The target is SMAD specific E3 ubiquitin protein ligase 2 (SMURF2).

Target sequence: MSNPGGRRNGPVKLRLTVLCAKNLVKKDFFRLPDPFAKVVVDGSGQCHSTDTVKNTLDPKWNQHYDLYIGKSDSVTISVWNHKKIHKKQGAGFLGCVRLLSNAINRLKDTGYQRLDLCKLGPNDNDTVRGQIVGKCGT

Starting nanobody (VHH), numbered sequentially along the chain: QVQLVESGGGLVQAGGSLRLSCAASGFTVSSNHMYWYRQAPGKEREWVAAIYPSGGSTEYADSVKGRFTISRDNAKNTVYLQMNSLKPEDTAVYYCYVFLIREYWGQGTQVTVSA

The two are predicted to dock like this:
């Protein structure tokens, strides 16, 4: 164990709580979505899903995950409609938040935060509304 | 690398039973929704069953409720579909499916139910 404390490059454990989403987009005139959230650590293969809450634009999950985050890792939290994911690639997307390493450092141990859901990228034509509520800490 | 490998399909008489297995690698089954789909000849692929990540709640298509049971063995990272009281209408290729960063499908296993 020669020099275990001399470096700061190893991944750190963060507990991410995905509490709820609010005001999700309603894309179908007659049907509400069955939302669930996915948590992905970029490039590491860590992927977790919340359970699905049926027929709501305001799902509450209150689920937590232990994530192992390297110095430059980012975390993407995305919301999907369980009714639609089997249809085609990308179907059912309701929005996401991507937390880069600086955002993770700023937000950790600050309690619950409400973050606006966004499109996957600038060329994405999906309509996105609403917010996700969660927290992260050591 | 993510991989899904189905097994357990075969030929069975109506009223019989089969158990399908989906061995997963490259991700944790208990952390994700896991699904069975099926595709009959000339038809579109249809959802059959799902098992939820926490608590393991299950959901089924109306056509299979009461006859099929999805389950998992977390130690083996494997999902099962117990199919009872099989009907000729259940004849299809059965696929294991997971949605991670993108969707992944197994190669499928053939189930044939004879009258």
């Amino acid at each position: 164990m020669s020099n275990p404390g001399g470096r700061r490059n190893g991944p750190v454990k963060l507990r991410l709580t995905v509490l709820c989403a609010k005001n999700l987009v309603k894309k179908d005139f007659f049907r509400l979505p069955d939302p669930f959230a996915k948590v992905v650590v970029d490039g590491s293969g860590q992927c977790h899903s919340t359970d699905t809450v049926k027929n709501t634009l305001d799902p509450k999950w209150n689920q937590h995950y232990d994530l192992y985050i390297g110095k430059s890792d980012s975390v993407t939290i995305s919301v999907w409609n369980h009714k639609k994911i089997h249809k085609k690639q990308g179907a059912g997307f309701l929005g996401c938040v991507r937390l880069l390493s600086n955002a993770i450092n700023r937000l950790k141990d600050t309690g619950y935060q409400r973050l606006d859901l966004c499109k996957l990228g600038p060329n994405d034509n999906d309509t996105v509304r609403g917010q996700i509520v969660g927290k992260c800490g050591t | 690398q993510v991989q899904l490998v189905e097994s357990g399909g075969g030929l069975v008489q109506a009223g019989g039973s089969l158990r399908l297995s989906c061995a997963a690698s490259g991700f944790t089954v208990s952390s994700n929704h896991m699904y069975w789909y099926r595709q009959a000849p000339g038809k579109e692929r249809e959802w059959v069953a799902a098992i939820y990540p926490s608590g393991g709640s299950t959901e089924y298509a109306d056509s299979v409720k009461g006859r099929f049971t999805i389950s998992r063995d977390n130690a083996k990272n494997t999902v099962y579909l117990q199919m009872n009281s099989l009907k000729p209408e259940d004849t299809a290729v059965y696929y294991c499916y997971v949605f991670l960063i993108r969707e992944y499908w197994g190669q499928g296993t053939q189930v044939t139910v004879s009258a």

All structures and effects described here are computational predictions, and no binding was measured.

## Mutant 1: Glu103Ile

With Glu103Ile in CDR3, the nanobody is expected to be a stronger binder, and this mutant becomes the parent sequence. The glutamate only grazes target Lys88 and Gln89, whereas isoleucine packs against both and forms a backbone hydrogen bond to Gln89. Elsewhere, binder His33 gains a hydrogen bond to target Ser49, and binder Ile101 gains packing on target Trp80 and a backbone hydrogen bond to Gln89. Lysine and glutamine have nonpolar stretches beneath their polar tips, which probably suit a hydrophobic neighbour.

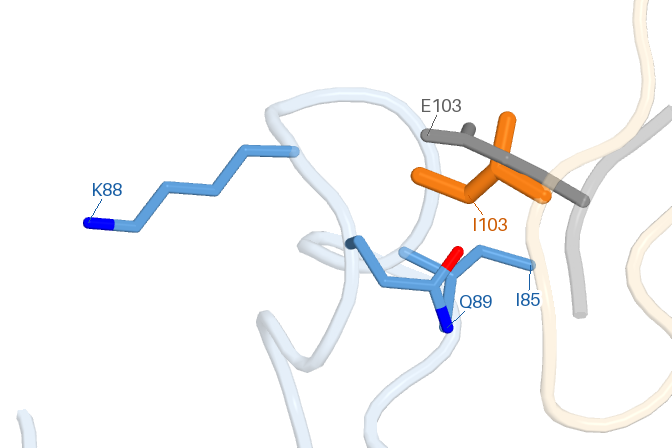
Glu103Ile near target Ile85, Lys88 and Gln89, with the old side chain in gray, the new one in orange and target residues in blue. Only one of the repeated predictions is pictured each time, with dashes for its possible hydrogen bonds; the description keeps to bonds found in a majority of the models.

## Mutant 2: His33Leu

The CDR1 mutation His33Leu is expected to give a much weaker binder and is not kept. In the parent, histidine packs on target Phe36 and His82 and hydrogen-bonds to target Ser49 and Thr52. The mutant cannot be placed on the target with confidence. Leucine has neither a flat ring nor polar side-chain atoms, and this mixed site may need both.

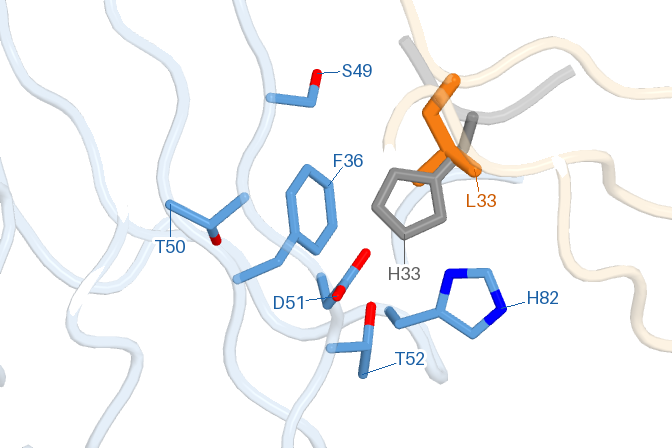
His33Leu with target Phe36, Ser49, Thr52 and His82.

## Mutant 3: Leu100Phe

A weaker binder is expected from Leu100Phe in CDR3, so leucine stays. Both side chains pack on target Cys47, but the mutant loses the hydrogen bond from binder His33 to target Ser49, along with the contacts of binder Ile101 with target Trp80 and Gln89. The larger ring may shift the loop without finding a new partner.

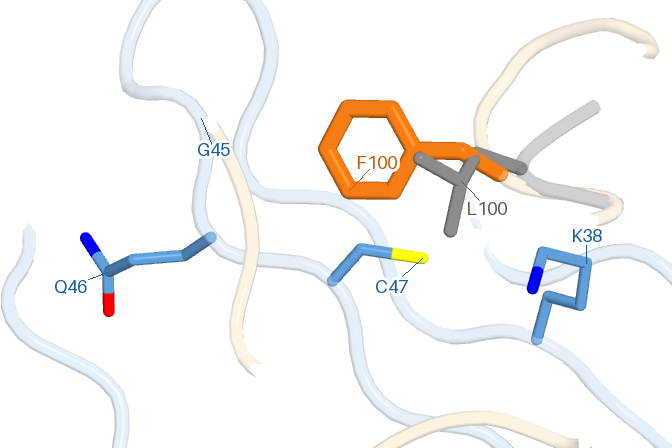
Leu100Phe with target Lys38, Gln46 and Cys47.

## Mutant 4: Pro53Ser

Pro53Ser, in CDR2, is expected to make the nanobody a far weaker binder and is set aside. Proline packs on target Ser49, while the serine mutant has no reliably modelled binding position. Because proline also restricts the backbone, the mutation may cost loop shape as well as packing.

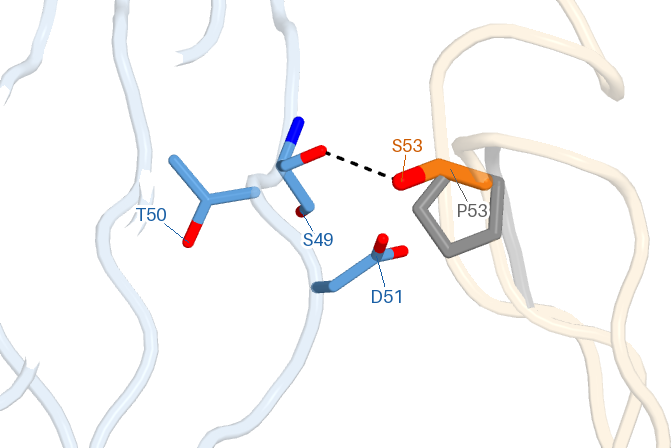
Pro53Ser with target Ser49, Thr50 and Asp51.

## Mutant 5: Ser31Met

The CDR1 mutant Ser31Met is expected to be a weaker binder, leaving the parent unchanged. Serine packs against and hydrogen-bonds to target His48, and its backbone pairs with that of target Ser49. With methionine the modelled complex is too uncertain to show what happens to these contacts, so the cause is unresolved.

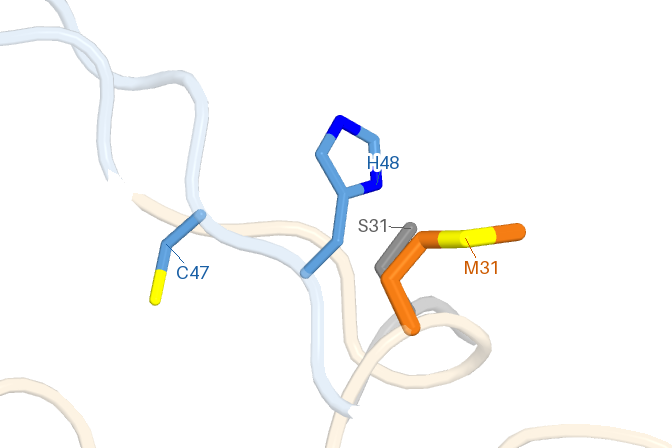
Ser31Met with target Cys47 and His48.

## Mutant 6: Tyr97Phe

Tyr97Phe, at the base of CDR3, is expected to yield a stronger binder and is carried into the parent sequence. Tyrosine hydrogen-bonds to the backbone of target Ile85 and packs on target His86. Phenylalanine gives up that bond and packs on both helical residues, and binder Trp105 now packs on His86 too. Close nonpolar contact with this helix seems to be worth more than the hydroxyl group. Binder Ile101 loses its contacts with target Trp80 and Gln89, which suggests that they are dispensable.

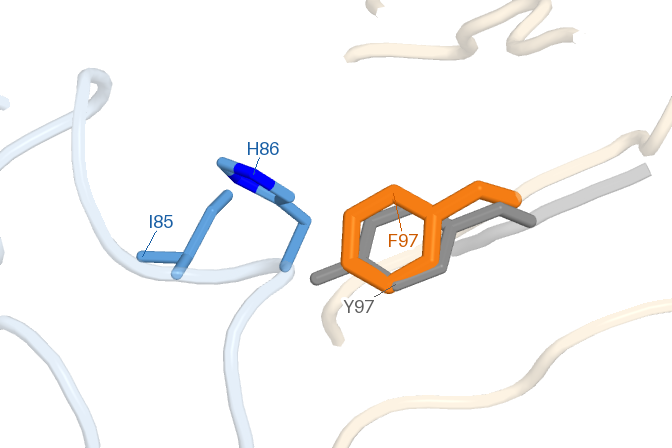
Tyr97Phe with target Ile85 and His86.

## Mutant 7: His33Val

With His33Val in CDR1, a much weaker binder is expected, and histidine is retained. In the current parent it packs on target Phe36 and Asp51 and hydrogen-bonds to target Ser49 and Thr52. The shorter valine only brushes Ser49, and binder Pro53 also loses its packing on that residue. Taken with the leucine mutant, this suggests that an aliphatic side chain cannot replace the polar ring.

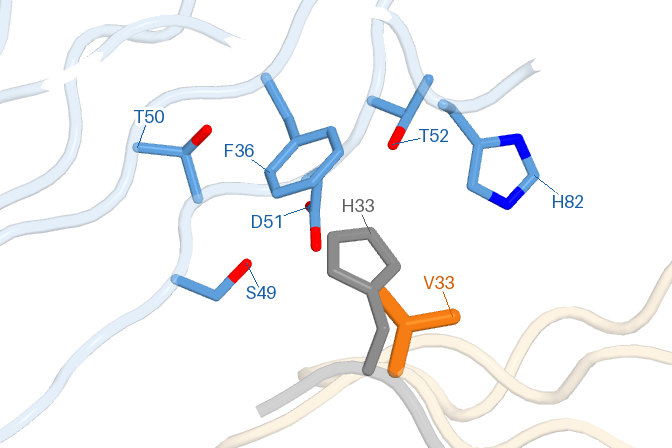
His33Val with target Phe36, Ser49, Asp51 and Thr52.

## Mutant 8: Ile103Pro

The CDR3 mutant Ile103Pro is expected to be about as strong a binder as the parent, which keeps isoleucine. Proline still packs on target Gln89 but loses the packing on Lys88 and, having no amide hydrogen, cannot donate a backbone hydrogen bond. The bond to Gln89 disappears, as do the hydrogen bond from binder Tyr37 to target His86 and the packing of binder Ile101 on target Val40. The contacts do not explain why these losses cost so little, although nonpolar contact with Gln89 may be what matters most at this position.

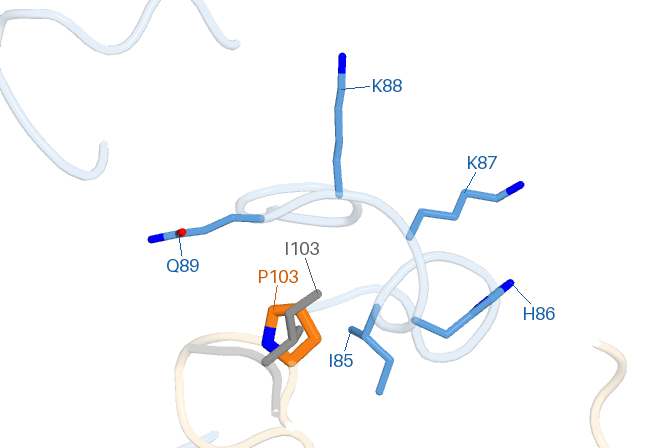
Ile103Pro with target His86, Lys88 and Gln89.

## Mutant 9: Phe99Leu

Phe99Leu in CDR3 is expected to produce a stronger binder, and the mutant becomes the parent sequence. Leucine preserves the packing on target Phe36, Trp80 and Ile85 and the backbone hydrogen bond to target Lys38, giving up only the packing on that lysine. Binder Glu59 also gains a hydrogen bond to target His82. The smaller side chain may fit this hydrophobic patch more easily and let the rest of the nanobody settle against the target.

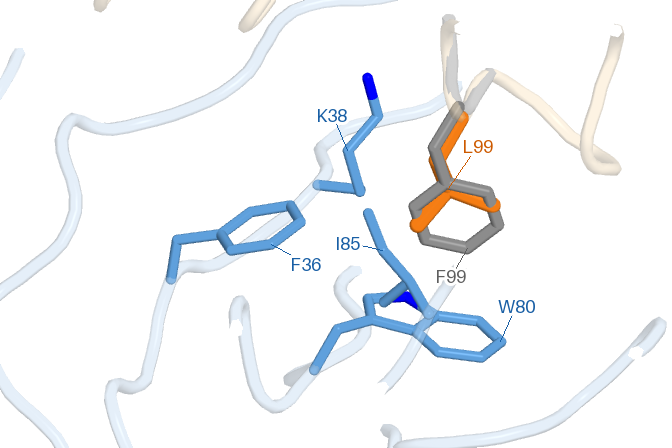
Phe99Leu with target Phe36, Lys38, Trp80 and Ile85.

## Mutant 10: Ala50Leu

The CDR2 mutant Ala50Leu is expected to be a far weaker binder and is dropped. Alanine and leucine each make only marginal contact with target His82, but the mutant loses the hydrogen bond between that histidine and binder Glu59. The added bulk may disturb neighbouring binder side chains, although the contacts account for little of so large an effect.

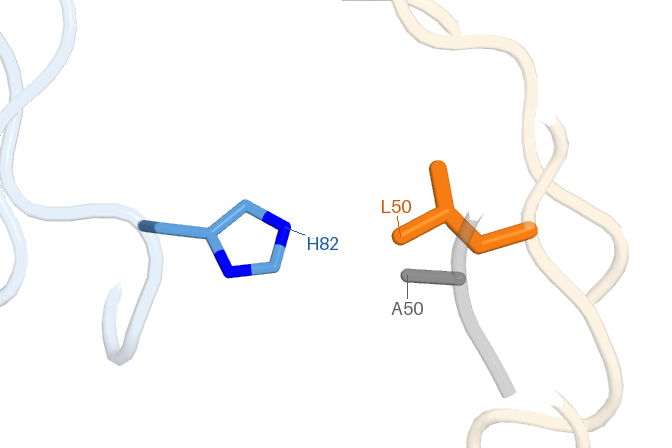
Ala50Leu with target His82.

## Mutant 11: Arg102Ser

Arg102Ser in CDR3 is expected to leave an equally strong binder, or nearly so, and the parent is retained. Arginine packs on target Gln89, which serine scarcely reaches. Neither that packing nor the positive charge appears to contribute much.

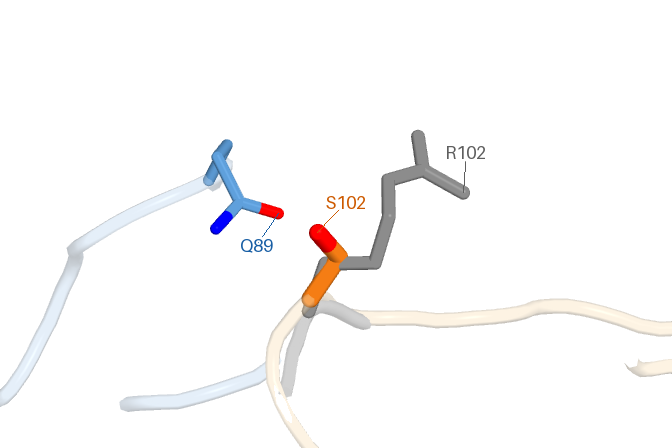
Arg102Ser with target Gln89.

## Mutant 12: Tyr52Leu

A much weaker binder is expected when CDR2 carries Tyr52Leu, so the mutation is not adopted. Tyrosine packs on target Asp51 and Thr52, whereas leucine makes only glancing contact with them. The broad aromatic ring probably covers this target loop in a way that a shorter, branched side chain cannot.

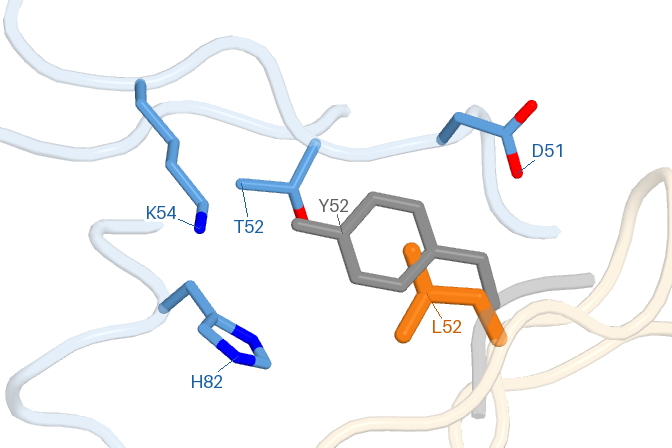
Tyr52Leu with target Asp51, Thr52 and Lys54.

## Mutant 13: Glu59Lys

Glu59Lys, in CDR2, is expected to give a far weaker binder, and glutamate stays. It forms a salt bridge with target Lys54 and a hydrogen bond to target His82, while the lysine mutant yields no dependable model of the complex. Charge reversal probably replaces the attraction to Lys54 with repulsion.

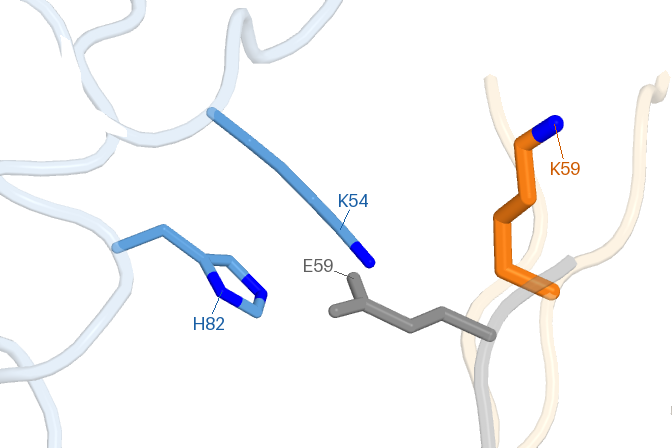
Glu59Lys with target Lys54 and His82.

## Mutant 14: Leu99Tyr

With Leu99Tyr in CDR3, the nanobody is expected to be a weaker binder, and the parent keeps leucine. Tyrosine packs on target Lys38, Trp80 and Ile85 but loses the packing on Phe36 and the backbone hydrogen bond to Lys38. Leucine is thus favored over both aromatic residues tried, consistent with a hydrophobic patch that has limited room.

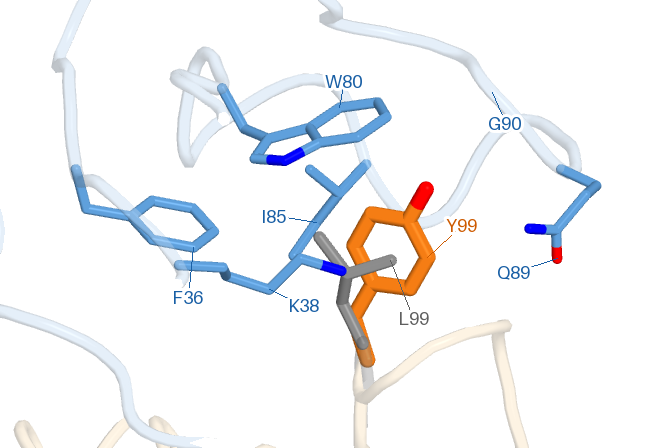
Leu99Tyr with target Phe36, Lys38, Trp80 and Ile85.

## Mutant 15: Ser31Phe

The CDR1 mutant Ser31Phe is expected to be neither a stronger nor a weaker binder and is not carried forward. In the current parent, serine contributes only its backbone pairing with target Ser49. Phenylalanine preserves this and adds packing on target His48, but binder Glu59 now lies near the like-charged target Asp34, which may offset the gain. Since a large ring is tolerated, size alone is unlikely to explain the methionine result.

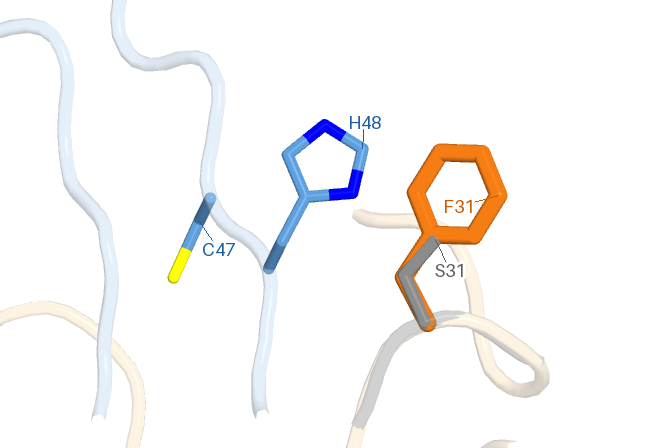
Ser31Phe with target Cys47 and His48.

## Final design

The best design is mutant 9, which combines Tyr97Phe, Phe99Leu and Glu103Ile. Its interface is modelled with confidence, and it is expected to be a much stronger binder than the starting nanobody.

Final sequence: QVQLVESGGGLVQAGGSLRLSCAASGFTVSSNHMYWYRQAPGKEREWVAAIYPSGGSTEYADSVKGRFTISRDNAKNTVYLQMNSLKPEDTAVYYCFVLLIRIYWGQGTQVTVSA

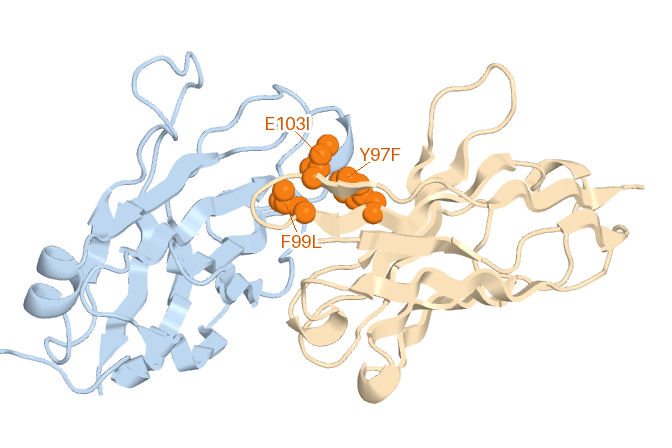
The whole final complex, with the target in pale blue, the binder in pale orange and the side chains that differ from the start as orange spheres.

## What the predictions favor

In CDR3, the predictions favor nonpolar side chains matched to the available space. Binder position 97 takes phenylalanine against target Ile85 and His86, a helical surface also contacted by binder Tyr35, Tyr37 and Trp105, which were not varied. Position 99 favors leucine against target Phe36, Trp80 and Ile85, and position 100 favors leucine over phenylalanine against target Cys47. At position 103, isoleucine or proline suits target Gln89, while position 102 accepts arginine or serine.

In CDR1 and CDR2, the predictions favor keeping the starting chemistry. Binder His33 supplies a polar ring for target Phe36, Ser49 and Thr52, Tyr52 an aromatic face for target Asp51 and Thr52, and Pro53 a rigid contact with target Ser49. Binder Glu59 provides the negative charge opposite target Lys54, and position 50 is better left small. Position 31 pairs with the target through its backbone and accepts serine or phenylalanine.

The changes predicted to cost most are aliphatic replacements of binder His33 or Tyr52, serine at 53, added bulk at 50 and a positive charge at 59. Methionine at 31 and aromatic rings at 99 or 100 are also disfavored, though less severely.